# Designing a Minibinder Against a Transcriptional Repressor, One Trial at a Time

Our target was a transcriptional repressor from the Microgenomates group, and the sequence shown may be only one domain of it. The binder was a 66-residue minibinder. Every structure and every binding outcome discussed here was computed; none was measured in a laboratory.

Target sequence: MTKIGIRYTKPRKLVFEALAHYSKPVSVAEINYYLKNKIDLSSIYRTLELMKKSNIAEETEFGDGKKRYELISEKGHHHHLICENCGDIEDIKMKEDELLNKVKTKSKFAIKKHKLEFFGLCPNCQ

Starting design: MRLRRLIREMRRIIARVARQGYGFEEAVFVVLDFVEENGLSRRDRRAVTAEALRAYRRWRRRQQQQ

Folding the sequences together gives this model.
Amino acid sequence: MTKIGIRYTKPRKLVFEALAHYSKPVSVAEINYYLKNKIDLSSIYRTLELMKKSNIAEETEFGDGKKRYELISEKGHHHHLICENCGDIEDIKMKEDELLNKVKTKSKFAIKKHKLEFFGLCPNCQ
Amino acid sequence: MRLRRLIREMRRIIARVARQGYGFEEAVFVVLDFVEENGLSRRDRRAVTAEALRAYRRWRRRQQQQ
């Protein structure tokens, strides 16, 4: 509870904490596991929908049919390594200012976002 | 238009958040409240959130350079 008009609800606080705890996109099942059933699944879904609607969380699918959620980055870096065999996901942080600058020299697009994912085999599946 | 007024209001709120020493979590909840209270179109929600985060990051950089 704050003097600036922010409403902290239990579902918003808990879902934010779950997403912040994981450094990678996670499913509703993983969020629920982290929260140990402190709130019900419908509250998790409602909160994720608000966060997605508000562009505070991104919903992604990596070809396996599962919807996963990730907070937008405070610092703006989101890159994923995805194992094509077992589906394991590793987050990798990269500085991309140079990459984005190179793109801007080749296009007059007003770039609003980008996604960069790498697909291959995790160490356990090599 | 209405979007420009909303963006100015959002910037004022974010400045207060940053000045009081509140962090990224508080900025996120400002956006969630703002979107829920204002009935914004999908396009306007994207614009409001993008501007709020840009403003927050600007204020954080200022604080770190002082």

The starting design was modelled with its second helix along the target. From that helix, the binder's Phe24, Val28 and Phe29 all touched the target's Phe16, while Leu32 reached Arg12, Leu50 and Met51. Acidic residues sat around this nonpolar strip: Glu25 paired with the target's Lys13, Asp33 and Glu36 with Arg12, and Glu37 with Arg7. The third helix covered another patch. There Arg45 and Thr49 hydrogen-bonded to the backbone of Lys53 and Ser54, Leu53 touched Ile72, and Tyr56 and Arg57 hydrogen-bonded around Glu74.

Each trial changed the best design so far, and a variant replaced it only if it was predicted to bind better.

## Trial 1: positions 29, 42 and 60

Taken together, phenylalanine 29 to methionine, arginine 42 to glutamate and arginine 60 to lysine were predicted to favor binding, and this variant became the best design so far. In helix 2, Phe29 had touched the target's Ile6, Tyr8, Arg12, Lys13 and Phe16; Met29 kept Tyr8, Arg12 and Phe16. In helix 3, Arg42 had no steady target contact, whereas Glu42 lay against Lys53, where opposite charges may have helped. Position 60 touched nothing before or after. The gain came despite lost salt bridges from Glu25 and Asp33, and the three mutations can't be separated.

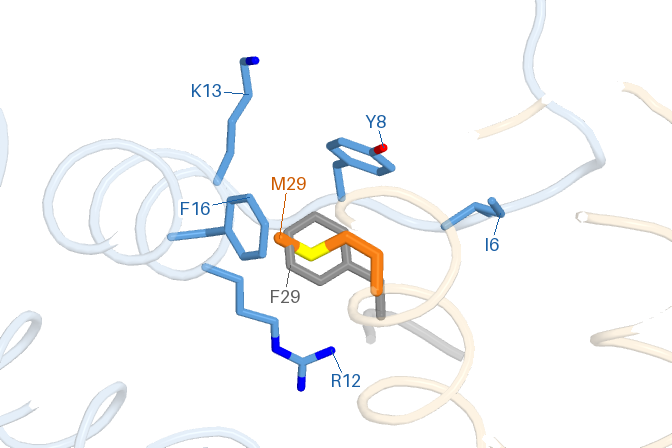
Phenylalanine 29 to methionine, with the old side chain in gray, the new one in orange and the target's Ile6, Tyr8, Arg12, Lys13 and Phe16 in blue. Only one of the repeated predictions is pictured each time, with dashes for its possible hydrogen bonds; the discussion ignores those that don't recur across predictions.

## Trial 2: positions 4, 16 and 57

Predicted binding verdict, with arginine 4 to glutamate, arginine 16 to alanine and arginine 57 to leucine in the binder: worsened. The best design so far stayed as it was. Positions 4 and 16, both in helix 1, had no steady target contact in either version. In helix 3, Arg57 had used its side chain to hydrogen-bond to the backbone of the target's Ser73 and Glu74. Leu57 still touched Glu74, but a nonpolar side chain can't make those hydrogen bonds, which probably contributed to the loss.

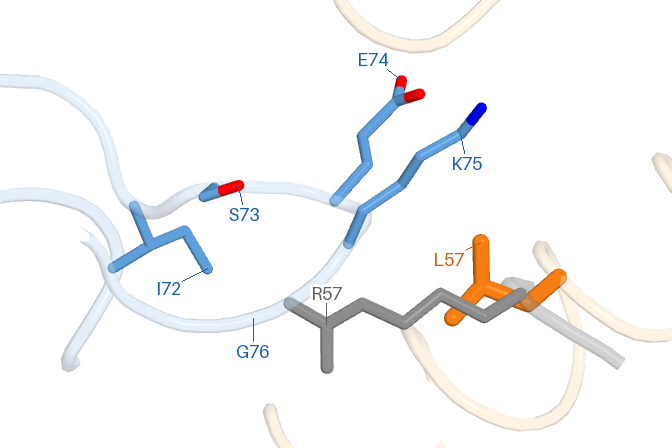
Arginine 57 to leucine, shown with the target's Ile72, Ser73, Glu74, Lys75 and Gly76.

## Trial 3: position 30

Probably, valine 30 to alanine left the binder holding the target more tightly, by prediction, and it was carried forward. This mutation in helix 2 was tested alone, so the gain belongs to it. Both side chains touched the target's Ile6. The smaller alanine may simply have fitted with less crowding. Over on helix 3, Arg45 moved its hydrogen bond from Ser54 to the backbone of Lys53.

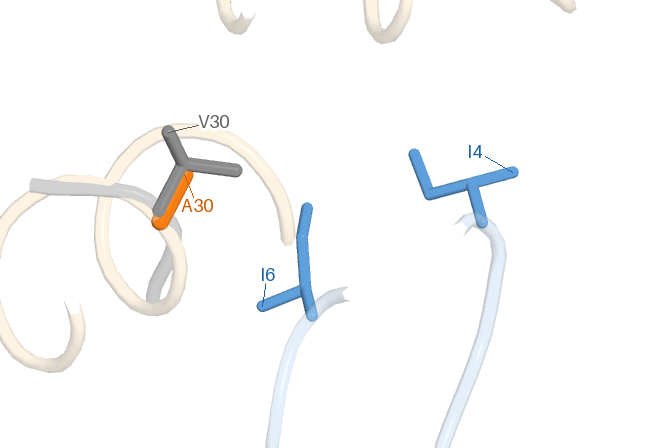
Valine 30 to alanine, shown with the target's Ile4 and Ile6.

## Trial 4: positions 26, 46 and 53

Computationally, the binder carrying glutamate 26 to arginine, arginine 46 to leucine and leucine 53 to tyrosine bound far less favorably than the best design so far, which was kept. In helix 2, Glu26 had only grazed Lys3, Ile6 and Tyr8; Arg26 touched Ile6 and Tyr8 more firmly. In helix 3, position 46 kept its contact with the target's Asn55 but lost a hydrogen bond made by its own backbone. Tyr53 had only slight contact with Asn55, Ile56 and Ile72, where Leu53 had sat firmly against Ile72. Arg57 also lost its hydrogen bonds to Ser73 and Glu74, a likely part of the cost.

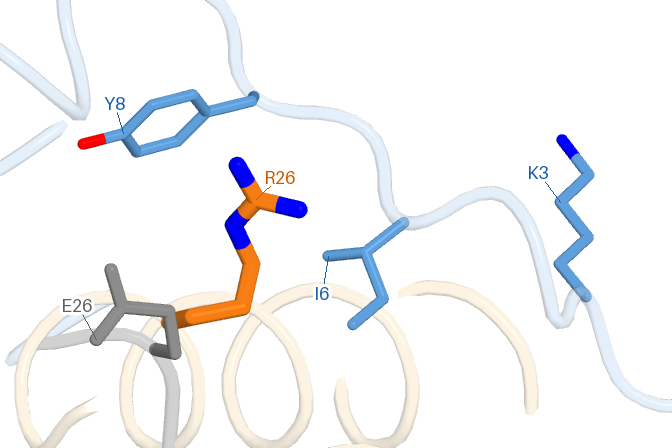
Glutamate 26 to arginine, shown with the target's Lys3, Ile6 and Tyr8.

## Trial 5: positions 17, 32 and 45

Taken together, valine 17 to threonine, leucine 32 to valine and arginine 45 to valine appeared binding-neutral in the predictions, so the best design so far stayed in place. In helix 1, position 17 grazed the target's Ile4 and Ile6 either way. In helix 2, Val32 kept Arg12, Leu50 and Ile56 but lost Met51. In helix 3, Val45 gave up a hydrogen bond to the backbone of Lys53 and touched Ser54 and Asn55 instead. Gains and losses may have cancelled, but the trial can't show which mutation did what.

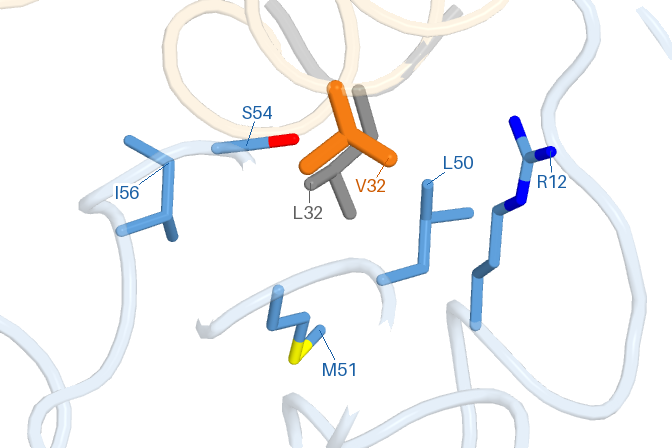
Leucine 32 to valine, shown with the target's Arg12, Leu50, Met51, Ser54 and Ile56.

## Trial 6: positions 24, 29 and 35

Predicted binding verdict, with phenylalanine 24 to histidine, methionine 29 to tryptophan and valine 35 to glutamine in the binder: much worse. The best design so far was unchanged. All three positions lie in helix 2. His24 kept the target's Phe16 but lost Glu74. Trp29 gained Ile6 and Met51, and the side chain of Gln35 gained a hydrogen bond to the backbone of Ser54. Meanwhile Leu32 lost Arg12 and Met51, and Glu36 lost its salt bridge with Arg12. The bulk of tryptophan may have disturbed these neighbors, though the contacts don't settle it.

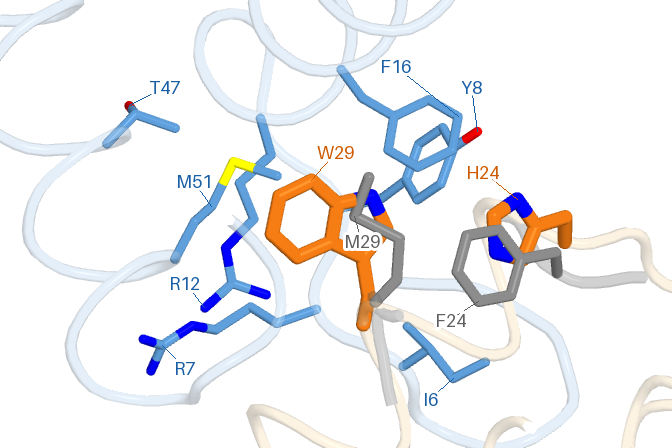
Phenylalanine 24 to histidine and methionine 29 to tryptophan, shown with the target's Ile6, Arg7, Tyr8, Arg12, Phe16, Thr47 and Met51.

## Trial 7: positions 25, 26 and 32

Probably, glutamate 25 to valine, glutamate 26 to aspartate and leucine 32 to lysine left the binder holding the target much less tightly, by prediction, and they were not kept. The model gave no trustworthy placement for this variant, so there are no new contacts to read. Before the change, Glu25 touched the target's Phe16 but sat near the like-charged Glu17, and Glu26 made slight contacts. Leu32 touched Arg12, Leu50, Met51 and Ile56. A lysine there would put a positive charge near Arg12, a plausible problem.

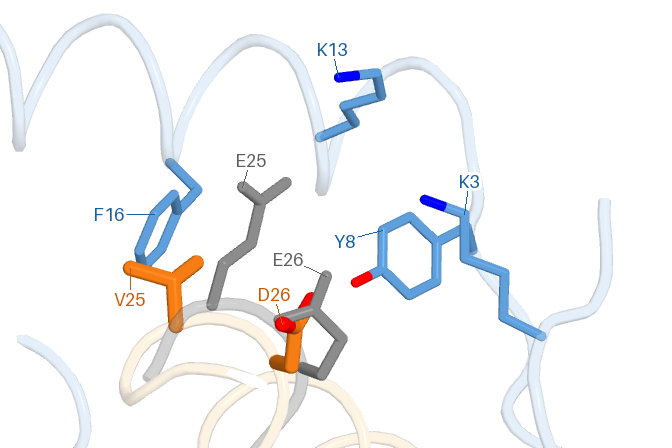
Glutamate 25 to valine and glutamate 26 to aspartate, with the variant laid onto the earlier design's pose, near the target's Lys3, Tyr8, Lys13 and Phe16.

## Trial 8: positions 17, 25 and 30

Computationally, the binder carrying valine 17 to isoleucine, glutamate 25 to aspartate and alanine 30 to valine bound far less favorably than the best design so far, which stayed. Again the pose was too uncertain to compare contacts. Valine 30 undid the mutation favored in Trial 3, so some loss was to be expected. Why the drop was so large remains unexplained.

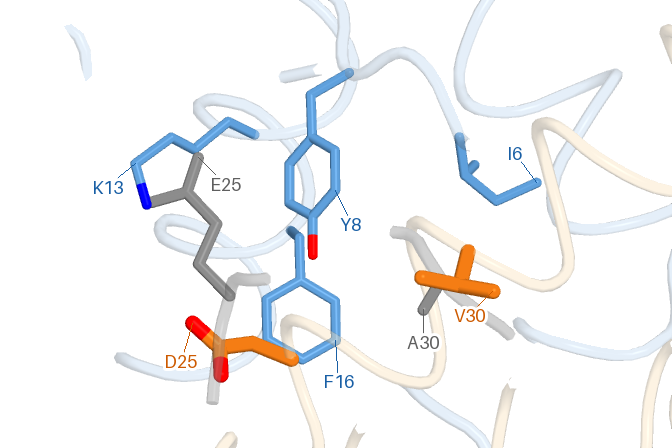
Glutamate 25 to aspartate and alanine 30 to valine, shown with the target's Ile6, Tyr8, Lys13 and Phe16.

## Trial 9: positions 33, 36 and 45

Taken together, aspartate 33 to phenylalanine, glutamate 36 to tyrosine and arginine 45 to lysine were predicted to disfavor binding strongly, and the best design so far was retained. No reliable new pose emerged. In the earlier pose, Asp33 touched the target's Arg7, Glu36 formed a salt bridge with Arg12, and Arg45 hydrogen-bonded to the backbone of Lys53. An uncharged tyrosine can't replace that salt bridge, which may explain part of the loss.

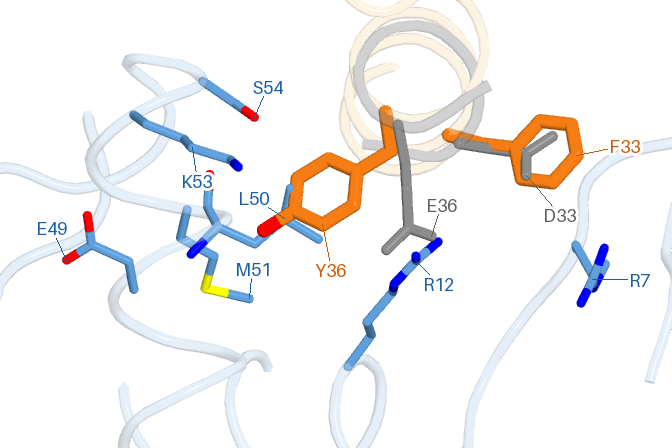
Aspartate 33 to phenylalanine and glutamate 36 to tyrosine, with the variant laid onto the earlier design's pose, near the target's Arg7, Arg12, Glu49, Leu50, Met51, Lys53 and Ser54.

## Trial 10: positions 26, 30 and 36

Predicted binding verdict, with glutamate 26 to glutamine, alanine 30 to glutamine and glutamate 36 to aspartate in the binder: much worse. None was carried forward. Asp36 kept the salt bridge with the target's Arg12, so losing that pair can't be the reason. Gln26 and Gln30 both touched Ile6, where the larger, polar residue 30 may have fitted poorly. Elsewhere, Tyr22 lost Ile4, Val31 lost Ile56 and Leu32 lost Arg12.

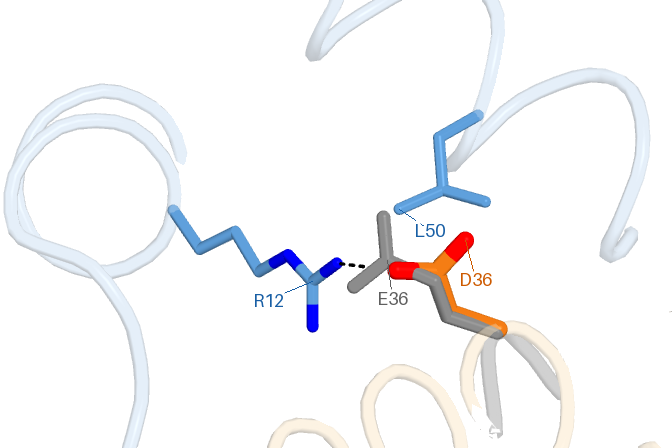
Glutamate 36 to aspartate, shown with the target's Arg12 and Leu50.

## Trial 11: positions 24, 35 and 46

Probably, phenylalanine 24 to isoleucine, valine 35 to proline and arginine 46 to lysine left the binder holding the target much less tightly, by prediction, so the best design so far stood. The model offered no dependable pose. Phe24 had touched the target's Phe16 and Glu74, Val35 had touched Ser54, and Arg46 had met Asn55. Proline tends to disrupt helices, and position 35 lies within helix 2, so it is a reasonable suspect.

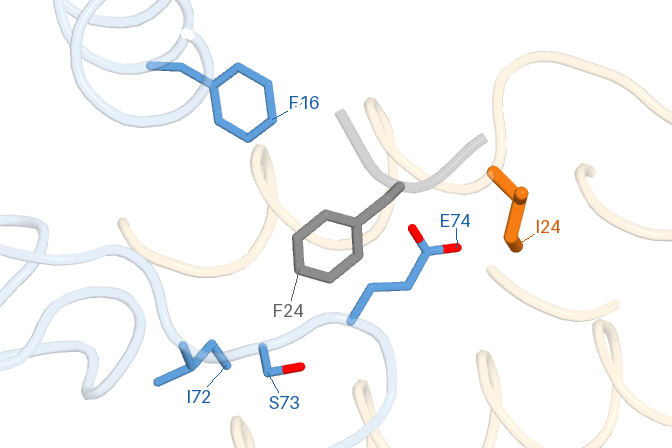
Phenylalanine 24 to isoleucine, with the variant laid onto the earlier design's pose, near the target's Phe16, Ile72, Ser73 and Glu74.

## Trial 12: positions 28, 32 and 56

Computationally, the binder carrying valine 28 to phenylalanine, leucine 32 to isoleucine and tyrosine 56 to leucine bound far less favorably than the best design so far, which was kept. The new contacts could not be read with confidence. Val28 had touched the target's Phe16 and Ile56, and Tyr56 in helix 3 had hydrogen-bonded to Glu74. Leucine can't make that hydrogen bond, which may have cost something.

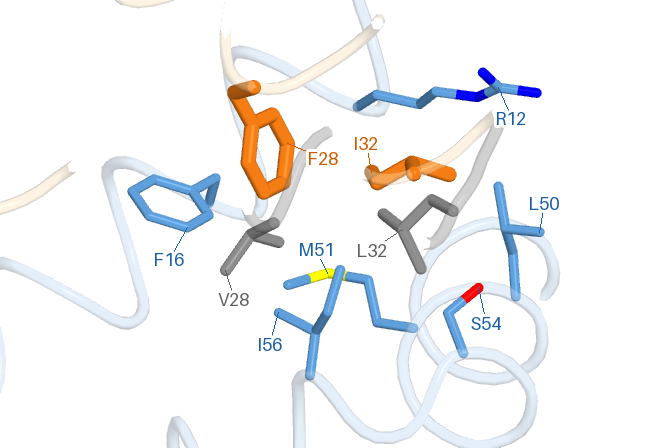
Valine 28 to phenylalanine and leucine 32 to isoleucine, shown with the target's Arg12, Phe16, Leu50, Met51, Ser54 and Ile56.

## Trial 13: position 32

Taken on its own, leucine 32 to threonine was predicted to disfavor binding strongly, and it was dropped. Here the effect can be assigned to one residue. Thr32 still touched the target's Arg12 and Leu50 but lost Met51 and Ile56. Threonine is smaller and more polar than leucine, so it probably filled this nonpolar spot poorly. Contacts made by Phe24, Arg46 and Thr49 also disappeared.

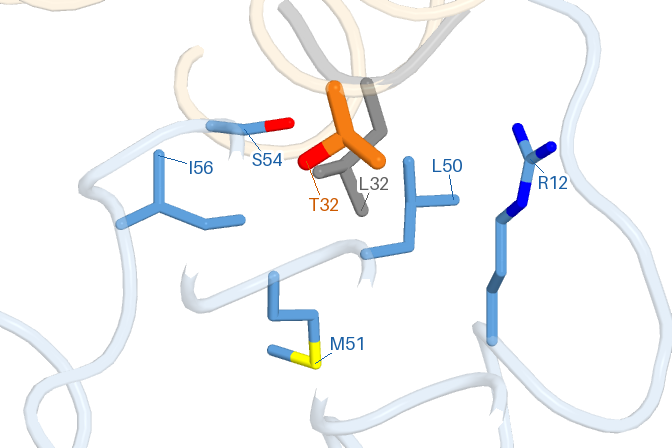
Leucine 32 to threonine, shown with the target's Arg12, Leu50, Met51, Ser54 and Ile56.

## Trial 14: positions 25, 37 and 44

Predicted binding verdict, with glutamate 25 to methionine, glutamate 37 to arginine and aspartate 44 to glutamate in the binder: improved. This variant became the best design so far. Met25 touched the target's Lys13 and Phe16, and it removed a negative charge that had sat near Glu17, a likely benefit. Positions 37 and 44 had no steady target contact before or after, though their contribution wasn't tested separately.

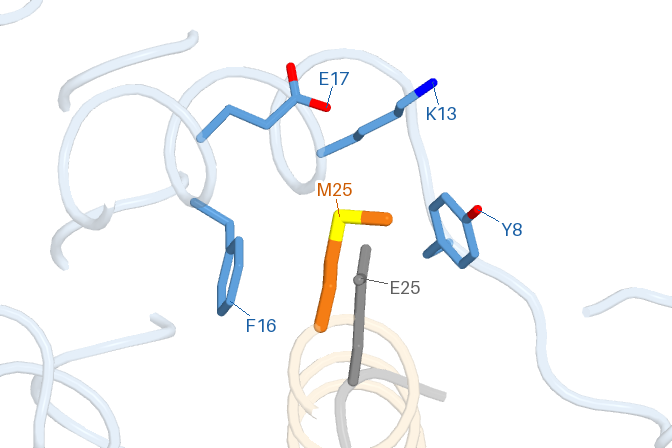
Glutamate 25 to methionine, shown with the target's Tyr8, Lys13, Phe16 and Glu17.

## Trial 15: positions 16, 29 and 31

Probably, arginine 16 to glutamate, methionine 29 to phenylalanine and valine 31 to alanine left the binder holding the target much less tightly, by prediction, and the best design so far stayed. Phe29 kept Met29's contacts and added the target's Lys13. Position 16 grazed Ile4 either way. Ala31, however, lost Val31's contact with Ile56, plausibly because it is smaller. Leu32 and Val35 lost contacts too.

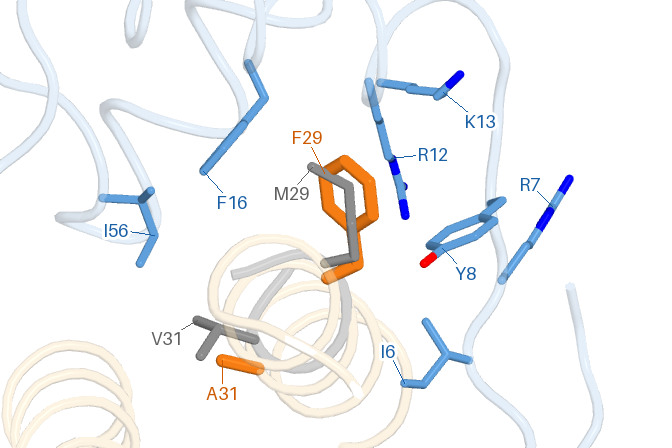
Methionine 29 to phenylalanine and valine 31 to alanine, shown with the target's Ile6, Arg7, Tyr8, Arg12, Lys13, Phe16 and Ile56.

## Trial 16: positions 24, 29 and 32

Computationally, the binder carrying phenylalanine 24 to tyrosine, methionine 29 to valine and leucine 32 to phenylalanine bound far less favorably than the best design so far, which remained. With no dependable pose, the contacts can't explain the result. All three mutations changed side chains in the helix 2 strip facing the target's Phe16, Arg12 and Leu50, and none can be singled out.

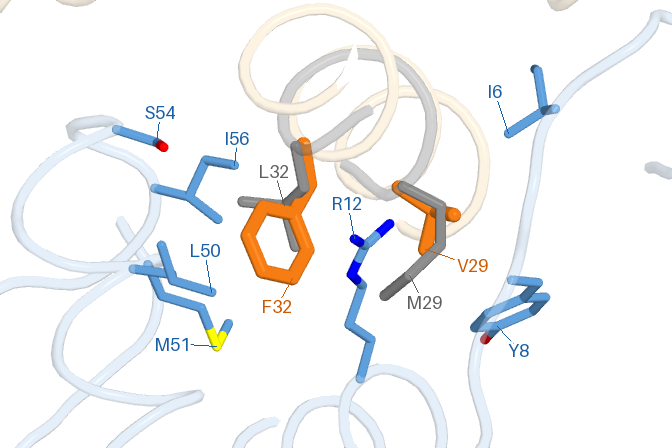
Methionine 29 to valine and leucine 32 to phenylalanine, shown with the target's Ile6, Tyr8, Arg12, Leu50, Met51, Ser54 and Ile56.

## Trial 17: position 25

Taken on its own, methionine 25 to aspartate was predicted to disfavor binding, and the best design so far kept its methionine. Asp25 gained a salt bridge with the target's Lys13 and still touched Phe16. That pairing evidently didn't compensate in the prediction, perhaps because aspartate offers less nonpolar surface to Phe16.

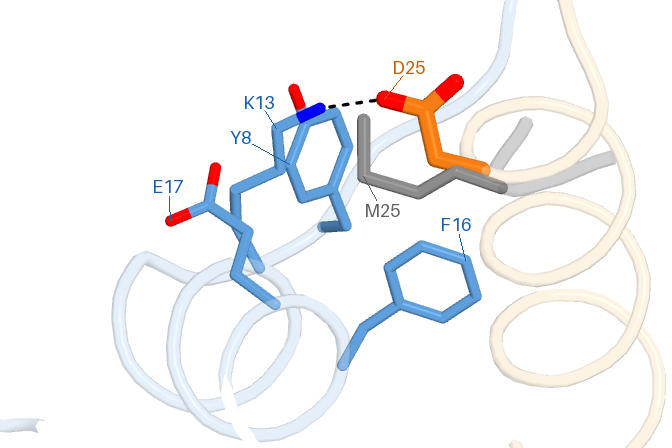
Methionine 25 to aspartate, shown with the target's Tyr8, Lys13, Phe16 and Glu17.

## What this target wants from a binder

The best design overall was the one reached in Trial 14, predicted to bind far better than the start. It combined the mutations of Trials 1, 3 and 14.

Final design: MRLRRLIREMRRIIARVARQGYGFMEAVMAVLDFVERNGLSERERRAVTAEALRAYRRWKRRQQQQ

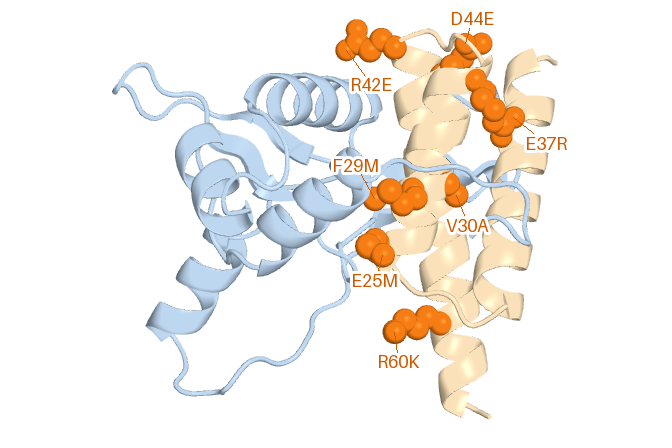
The whole final complex, with the target in pale blue, the binder in pale orange and the side chains that differ from the start as orange spheres.

The predictions favor a nonpolar strip along helix 2. The clearest lessons come from mutations tested alone: alanine over valine at 30, beside the target's Ile6; leucine over threonine at 32, beside Leu50, Met51 and Ile56; and methionine over aspartate at 25, beside Phe16. Valine at 32 was tolerated in a neutral group, while lysine, isoleucine and phenylalanine appeared only in groups that fared much worse.

Other lessons are less certain because mutations came together. Phenylalanine at 24, methionine at 29 and valine at 28, 31 and 35 look worth keeping, since every group that replaced them in the improved designs lost ground. An acid at 36 can pair with Arg12, though keeping that pair did not rescue Trial 10. On helix 3, Tyr56 and Arg57 supply hydrogen bonds around Ser73 and Glu74, and the groups that removed them did worse.

What to avoid, then, is a small polar residue at 32 and, more tentatively, positive charge there, extra bulk at 30 or proline within helix 2. A new salt bridge is no guarantee of a better prediction if it replaces a well-placed nonpolar side chain.